# Shaping a minibinder against a bacterial DNA-binding protein

The starting design is a helical minibinder of 88 residues. It rests against strands, helices and a loop of its target, a bacterial DNA-binding protein, mainly through its N-terminal loop and third helix.

Target sequence: MKSVTIEAKTFAEMLGITEGELIFAIKKTGTFKNKTIPQPHEPHKSNNRFLYSDVMRFIESLKDK

Starting design: LDLNPIFNYDVVEEVARRTGESMEDVKKRFIKEFVRRAREEAKLSPRRRREAKRLVRIAMGIARENYPEVAREVMRELRRRGNLSLLQ

Computed backbone of the complex, before any changes:
């Protein structure tokens, strides 16, 4: 089954922050606005790509206070 | 204006199944419909116009990376019709 992925730069843009800010949040707390940032797709490849479905679920969770 | 479910593969697959359209045709239709909605949003206020422009840029980037042929065809159509100029 095919899945859509996005890079960290795109994920950061969707959050309204820079890629550097996203990477910093991942490394320091693992959270953004008190919500756990989704794990990268294929973390063993060090390519910083994320499943689109994980990203959208995360962004939707930010709309809840 | 909601970027989800344009690139949700399960949704694209389900719609294709239910309508008999090819997966590629569903992908094209979703992107075109999103751009149309973005144009509607852009007419409502300067704030919504800025957000619509941002989301269209993001959507087309995702499309180019994951659906390169679909993205190429959609962009050609949108440019021909002048549908992107209102969002720039």
């Amino acid at each position: 089954m095919k899945s859509v992925t996005i890079e960290a730069k795109t994920f950061a843009e969707m959050l309204g922050i820079t890629e550097g800010e996203l990477i910093f949040a991942i490394k320091k707390t693992g959270t953004f606005k008190n919500k756990t940032i989704p794990q990268p797709h294929e973390p063993h490849k060090s390519n910083n790509r994320f499943l689109y479905s994980d990203v959208m679920r995360f962004i939707e969770s930010l709309k809840d206070k | 204006l909601d970027l989800n479910p344009i690139f949700n593969y399960d949704v694209v697959e389900e719609v294709a199944r239910r309508t008999g359209e090819s997966m590629e045709d569903v992908k094209k239709r979703f992107i075109k419909e999103f751009v149309r909605r973005a144009r509607e949003e852009a007419k409502l206020s300067p704030r919504r116009r800025r957000e619509a422009k941002r989301l269209v840029r993001i959507a087309m980037g995702i499309a180019r990376e994951n659906y390169p042929e679909v993205a190429r065809e959609v962009m050609r159509e949108l440019r021909r019709r002048g549908n992107l100029s209102l969002l720039q």

All structures and changes in binding described here come from prediction, not measurement.

Near the binder's N-terminus, Leu3 makes a backbone hydrogen bond to target Tyr52, and Phe7 lies against target Val4 and Tyr52. Along the binder's third helix, Arg54, Arg57 and Ile58 gather around target Glu13, while Ile62 meets target Ile6, Thr10 and Tyr52. Binder Glu65 pairs with target Arg49, and binder Asn66 and Tyr67 touch target Val4.

Each variant is built on and compared with the template, the best design so far.

## The edge of the interface and beyond

What happens when Tyr9→Glu, Lys43→Arg and Asn83→Gln are made together?

Result: The variant comes out about level in the prediction, so the template stays. In the binder's first helix, Tyr9 leans on target Lys2, whereas Glu9 meets target Met1 and Val4. Binder Ile62 loses touch with target Thr10. Positions 43 and 83, in the binder's second helix and a loop, have no lasting target contact before or after.

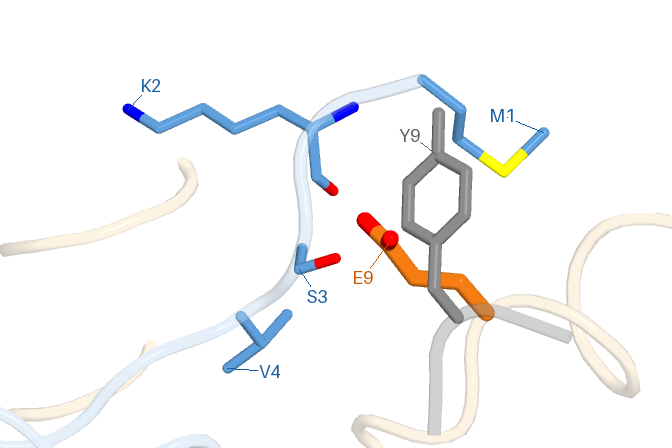
Tyr9→Glu near target Met1, Lys2 and Val4, with the old side chain gray, the new one orange and the target's residues blue. These views use one predicted model apiece and draw its polar contacts as dashes; the text counts only contacts that most of the models share.

What does Lys43→Arg do alone?

Result: The prediction is essentially unchanged, and the edit is not kept. The swap preserves a positive charge in the second helix, where neither side chain engages the target.

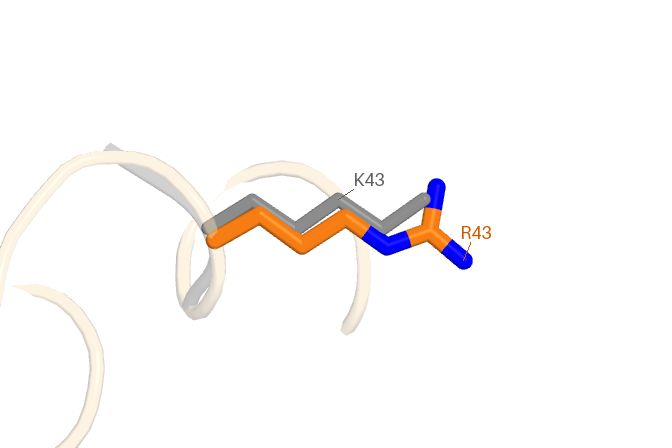
Lys43→Arg, with the old binder laid onto the new pose and no target residue close enough to draw.

How does the combination of Tyr9→Asn, Lys27→Arg and Tyr67→Phe fare?

Result: It comes out ahead in the prediction, and all three edits enter the template. Where binder Tyr9 simply rested on target Lys2, Asn9 hydrogen-bonds to that residue's backbone and touches target Met1. In a binder loop, Phe67 keeps the tyrosine's contact with target Val4, while Arg27 in the second helix stays clear of the target, as the lysine did. An amide suits exposed backbone and a phenyl ring suits valine, but no single edit can take the credit.

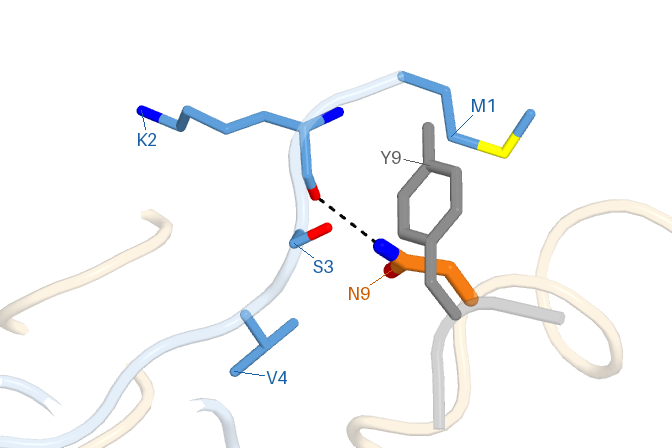
Tyr9→Asn beside target Met1, Lys2, Ser3 and Val4.

What follows from Leu78→Glu in the fourth helix?

Result: Variant and template finish roughly even in the prediction, and Leu78 stays. Trading a hydrocarbon for a charge is a big chemical change, but neither residue holds a contact with the target.

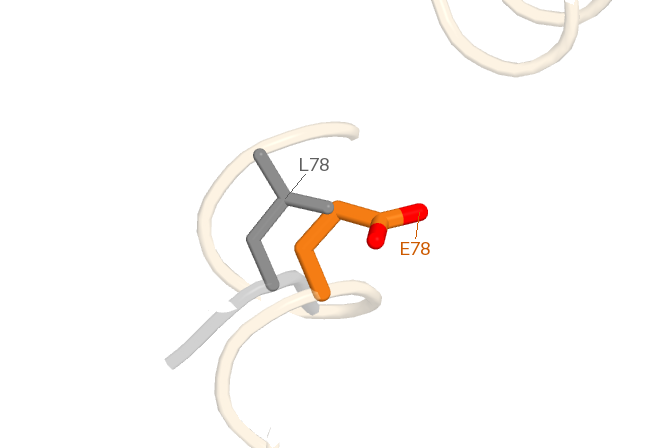
Leu78→Glu, with no target residue within drawing range.

## Around target Val4 and Tyr52

What is the joint effect of Phe7→Arg, Glu65→Lys and Asn66→Tyr?

Result: The variant falls far behind in the prediction and is dropped. It cannot be placed reliably on the target, so its contacts are unknown. The edits remove the ring lying on target Val4 and Tyr52, reverse the charge paired with target Arg49, and replace the amide bonded to the backbone of target Thr5. Any of these could contribute.

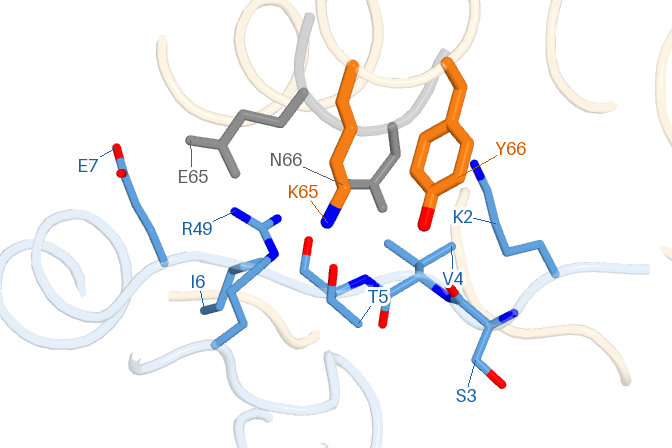
Glu65→Lys and Asn66→Tyr laid onto the earlier design's pose, near target Val4, Thr5, Glu7 and Arg49.

How does Leu3→Gln in the N-terminal loop compare?

Result: The prediction puts it far behind, and Leu3 is retained. The leucine only grazes target Met14 and Tyr52, yet with glutamine no dependable binding arrangement emerges. Such light contacts hardly explain so large a loss; perhaps a nonpolar side chain helps position the loop.

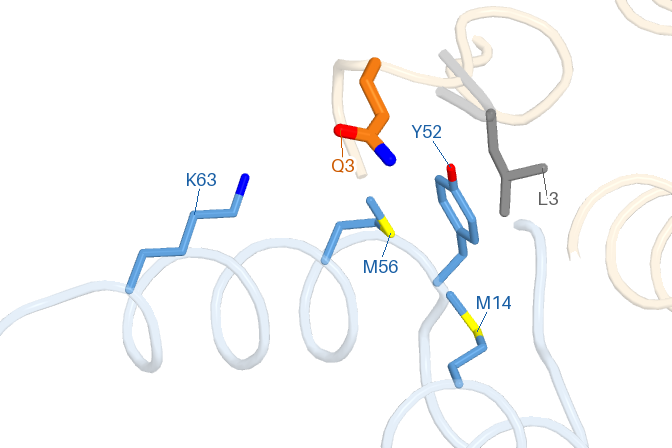
Leu3→Gln laid onto the earlier design's pose, near target Met14, Tyr52 and Met56.

What about Phe67→Val, in the loop after the third helix?

Result: This variant comes out behind in the prediction and is set aside. Binder Phe67 reaches target Val4, but Val67 has no stable contact with the target. Both are nonpolar, which suggests that reach matters here too.

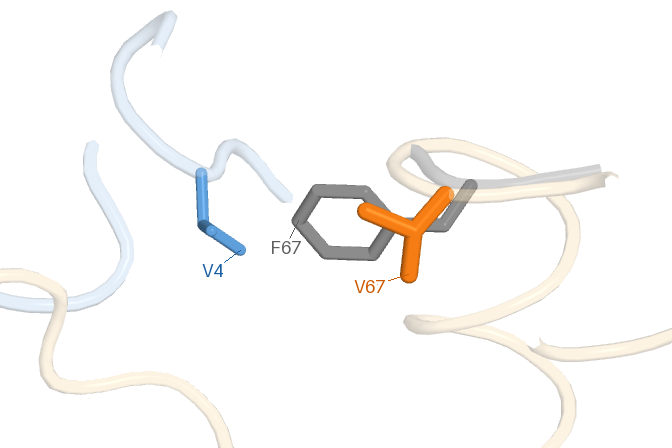
Phe67→Val beside target Val4.

## Opposite target Thr10

What does Gly61→Ser do in the third helix?

Result: It comes out far ahead in the prediction and joins the template. Glycine makes no lasting target contact, while serine brushes target Thr10. Meanwhile, binder Glu65 loses its salt bridge to target Arg49. These contacts do not explain the size of the gain. One possibility is that replacing flexible glycine steadies the helix with a side chain small enough to fit.

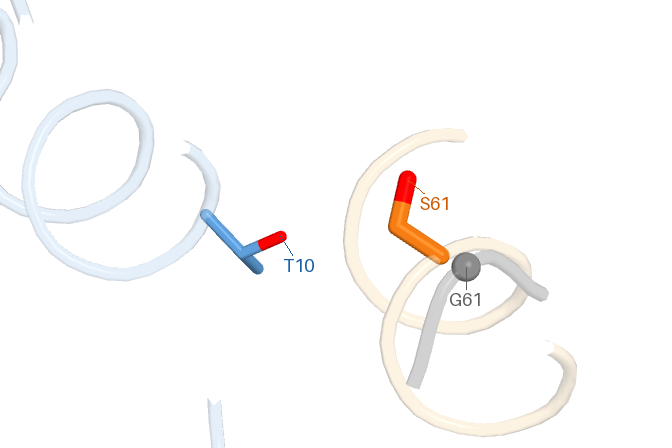
Gly61→Ser beside target Thr10.

## The binder's N-terminal loop

What happens with Leu3→Thr, Asn4→Lys and Phe7→Val together?

Result: The trio lands far behind in the prediction, and none is kept. Binder Thr3 hydrogen-bonds to target Tyr52, which Leu3 only skimmed, but Lys4 loses the hydrogen bond that Asn4 made to that same residue. Binder Val7 still meets target Val4 and Tyr52, while binder Ile62 parts from target Thr10. Shrinking the loop's nonpolar side chains may be costly, though the edits cannot be separated here.

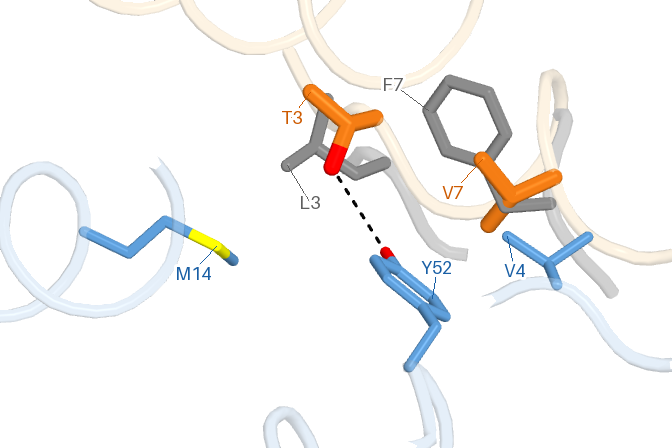
Phe7→Val and Leu3→Thr with target Val4, Met14 and Tyr52.

How does Phe7→Tyr fare on its own?

Result: Tyrosine comes out behind in the prediction, so phenylalanine stays. Both rings lie against target Val4 and Tyr52, but binder Ile62 again loses target Thr10. The added hydroxyl may be poorly accommodated on this largely nonpolar patch.

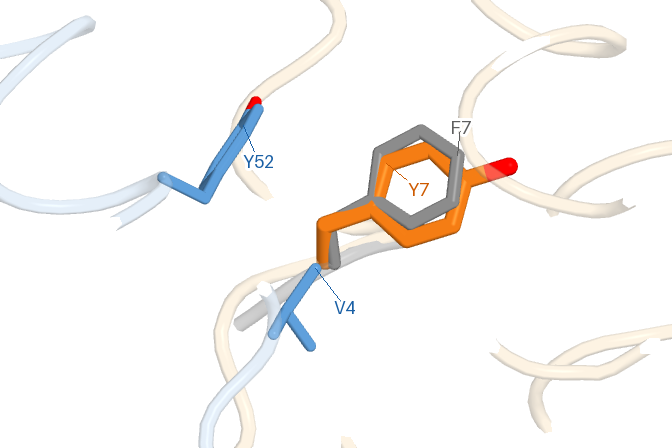
Phe7→Tyr with target Val4 and Tyr52.

And how does Phe7→Trp fare?

Result: The prediction places it behind, leaving the template as it is. Tryptophan keeps the contacts with target Val4 and Tyr52. Binder Glu65 gains a backbone hydrogen bond to target Arg49, and binder Ile62 loses target Thr10. The larger ring may change how the binder sits, although the lost Thr10 contact is a weak explanation, since the first variant loses it without penalty.

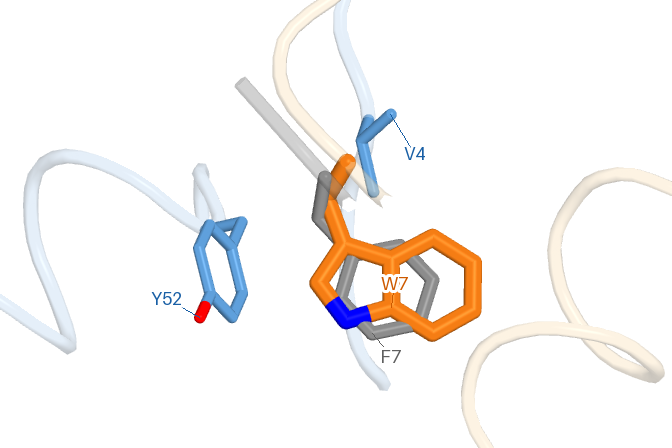
Phe7→Trp with target Val4 and Tyr52.

## Around target Glu13 and Glu7

What is the effect of Arg57→Lys in the third helix?

Result: It is close to a tie in the prediction, and Arg57 remains. Arginine forms a salt bridge with target Glu13, whereas lysine makes only glancing contact. That bridge therefore seems dispensable, at least while a positive charge stays nearby.

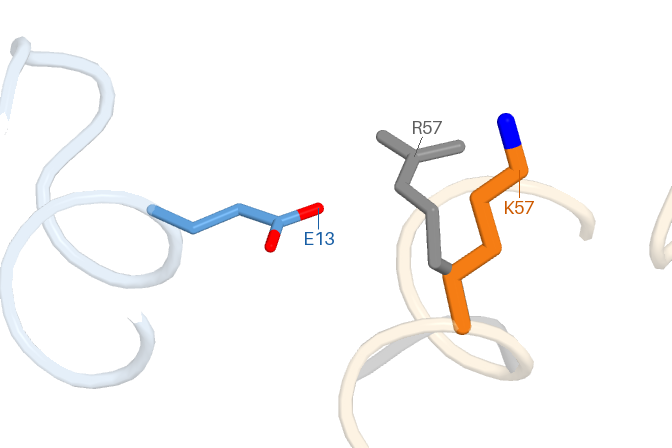
Arg57→Lys beside target Glu13.

What comes of combining Asn4→Gly, Ile62→Val and Glu65→Lys?

Result: The variant ends up far behind in the prediction and is discarded. Binder Gly4 gives up the hydrogen bond to target Tyr52, and the shorter Val62 keeps target Ile6 but loses target Thr10 and Tyr52. Binder Lys65 forms a salt bridge with target Glu7, yet sits near the like charge of target Arg49 and lacks the glutamate's hydrogen bonds to target Thr10 and the Glu7 backbone.

Elsewhere in the binder, Ser61 gains a hydrogen bond to target Thr10, but Phe7 leaves target Val4 and Arg54 releases the backbone of target Met14. The scattered losses appear to outweigh the gains, with no single edit identifiable as the cause.

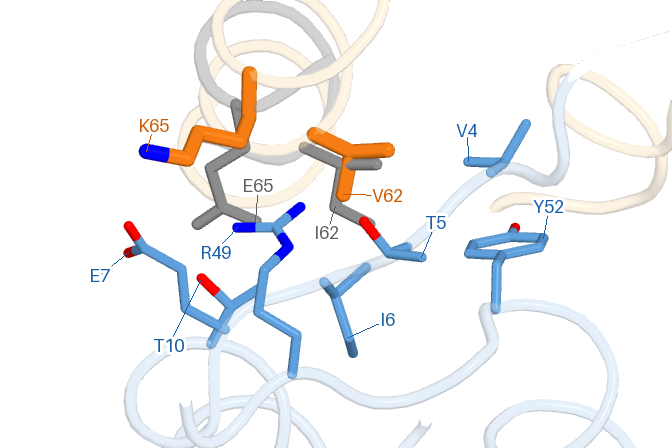
Ile62→Val and Glu65→Lys near target Ile6, Glu7, Thr10, Arg49 and Tyr52.

## From the N-terminal loop to the second helix

What does Phe7→Asp do?

Result: It comes out far behind in the prediction and is not adopted. No trustworthy placement on the target is found. A short, charged side chain is probably a poor substitute for the ring that covers target Val4 and Tyr52, since burying a carboxylate means stripping away its water.

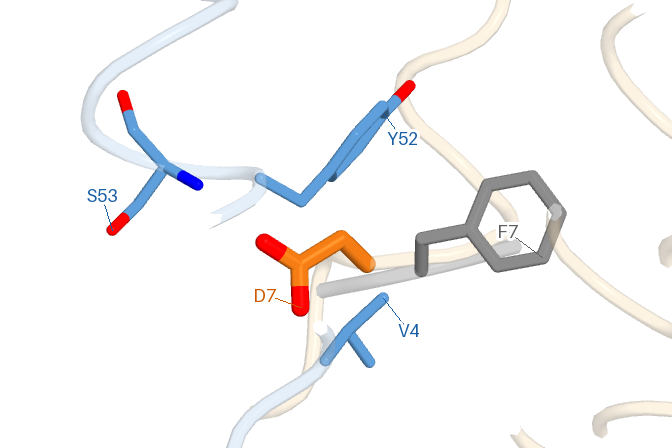
Phe7→Asp near target Val4, Tyr52 and Ser53.

How does Asn9→Met in the first helix compare?

Result: Methionine finishes far behind in the prediction, so Asn9 stays. Binder Met9 keeps the contact with target Met1 and adds target Val4, but loses the hydrogen bond to the backbone of target Lys2. Binder Asn4 also trades its hydrogen bond to target Tyr52 for contact with target Met56, and binder Met23 loses target Met1. In this template, the asparagine's amide may hold the target's N-terminus in a way that nonpolar contact cannot replace.

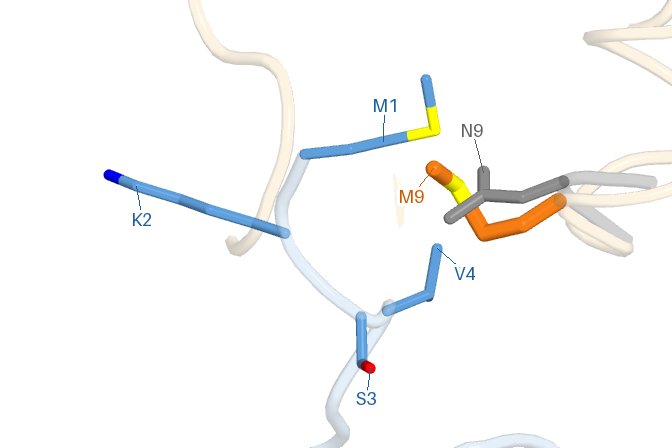
Asn9→Met beside target Met1, Lys2, Ser3 and Val4.

What happens with Phe30→Lys in the second helix?

Result: The variant moves ahead in the prediction and becomes the template. Neither side chain has a persistent target contact. Elsewhere in the binder, Leu3 settles against target Tyr52, Glu65 gains a backbone hydrogen bond to target Arg49, and Ile62 loses target Thr10 and Tyr52. The effect is presumably indirect, and these mixed changes leave its cause unclear.

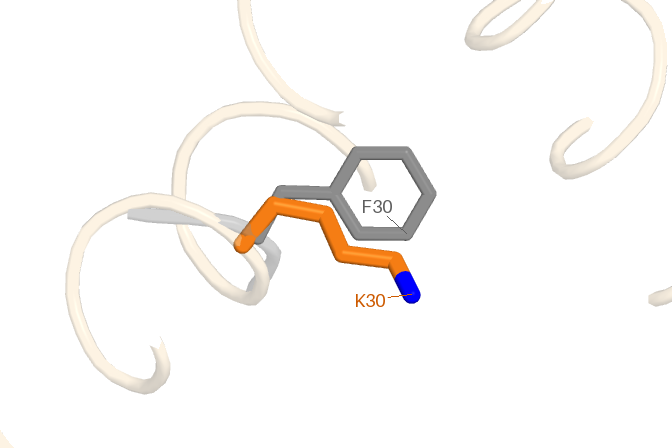
Phe30→Lys, with no target residue near enough to be shown.

## The whole interface

The best design carries Tyr9→Asn, Lys27→Arg, Phe30→Lys, Gly61→Ser and Tyr67→Phe. It comes out far ahead of the starting design in the prediction, with a confidently modelled interface.

Final design: LDLNPIFNNDVVEEVARRTGESMEDVRKRKIKEFVRRAREEAKLSPRRRREAKRLVRIAMSIARENFPEVAREVMRELRRRGNLSLLQ

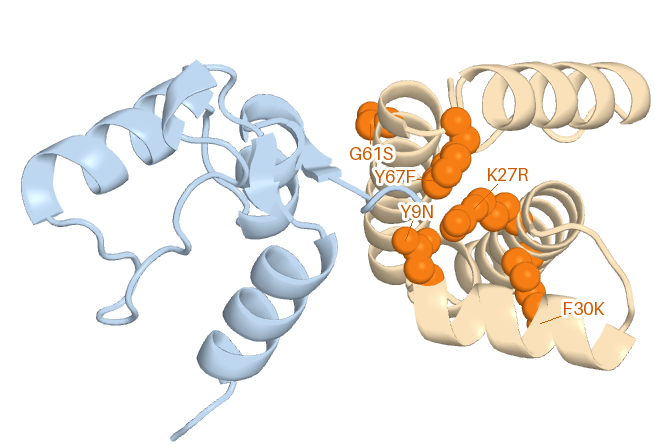
The final complex, with the target pale blue, the binder pale orange and the side chains that differ from the start as orange spheres.

The predictions favor nonpolar cover over target Val4 and Tyr52. On the binder, that means leucine at position 3, a side chain with phenylalanine's reach at 67, and phenylalanine at 7, where even other aromatics fall behind.

Around this patch, they favor polar groups that meet the target's backbone, most clearly binder Asn9 at target Lys2. Binder Arg54, Glu65 and Asn66 also bond to target backbone, binder Asn4 bonds to target Tyr52, and binder Ile58 and Ile62 add nonpolar contact, though none of these is tested alone. Serine is strongly preferred to glycine at binder position 61, and lysine is preferred to phenylalanine at 30, so residues with little or no target contact deserve attention too.

The predictions argue against a charge at binder position 7, glutamine at 3, methionine at 9 and valine at 67. They also caution against counting on a new salt bridge when the surrounding nonpolar fit and hydrogen bonds are given up.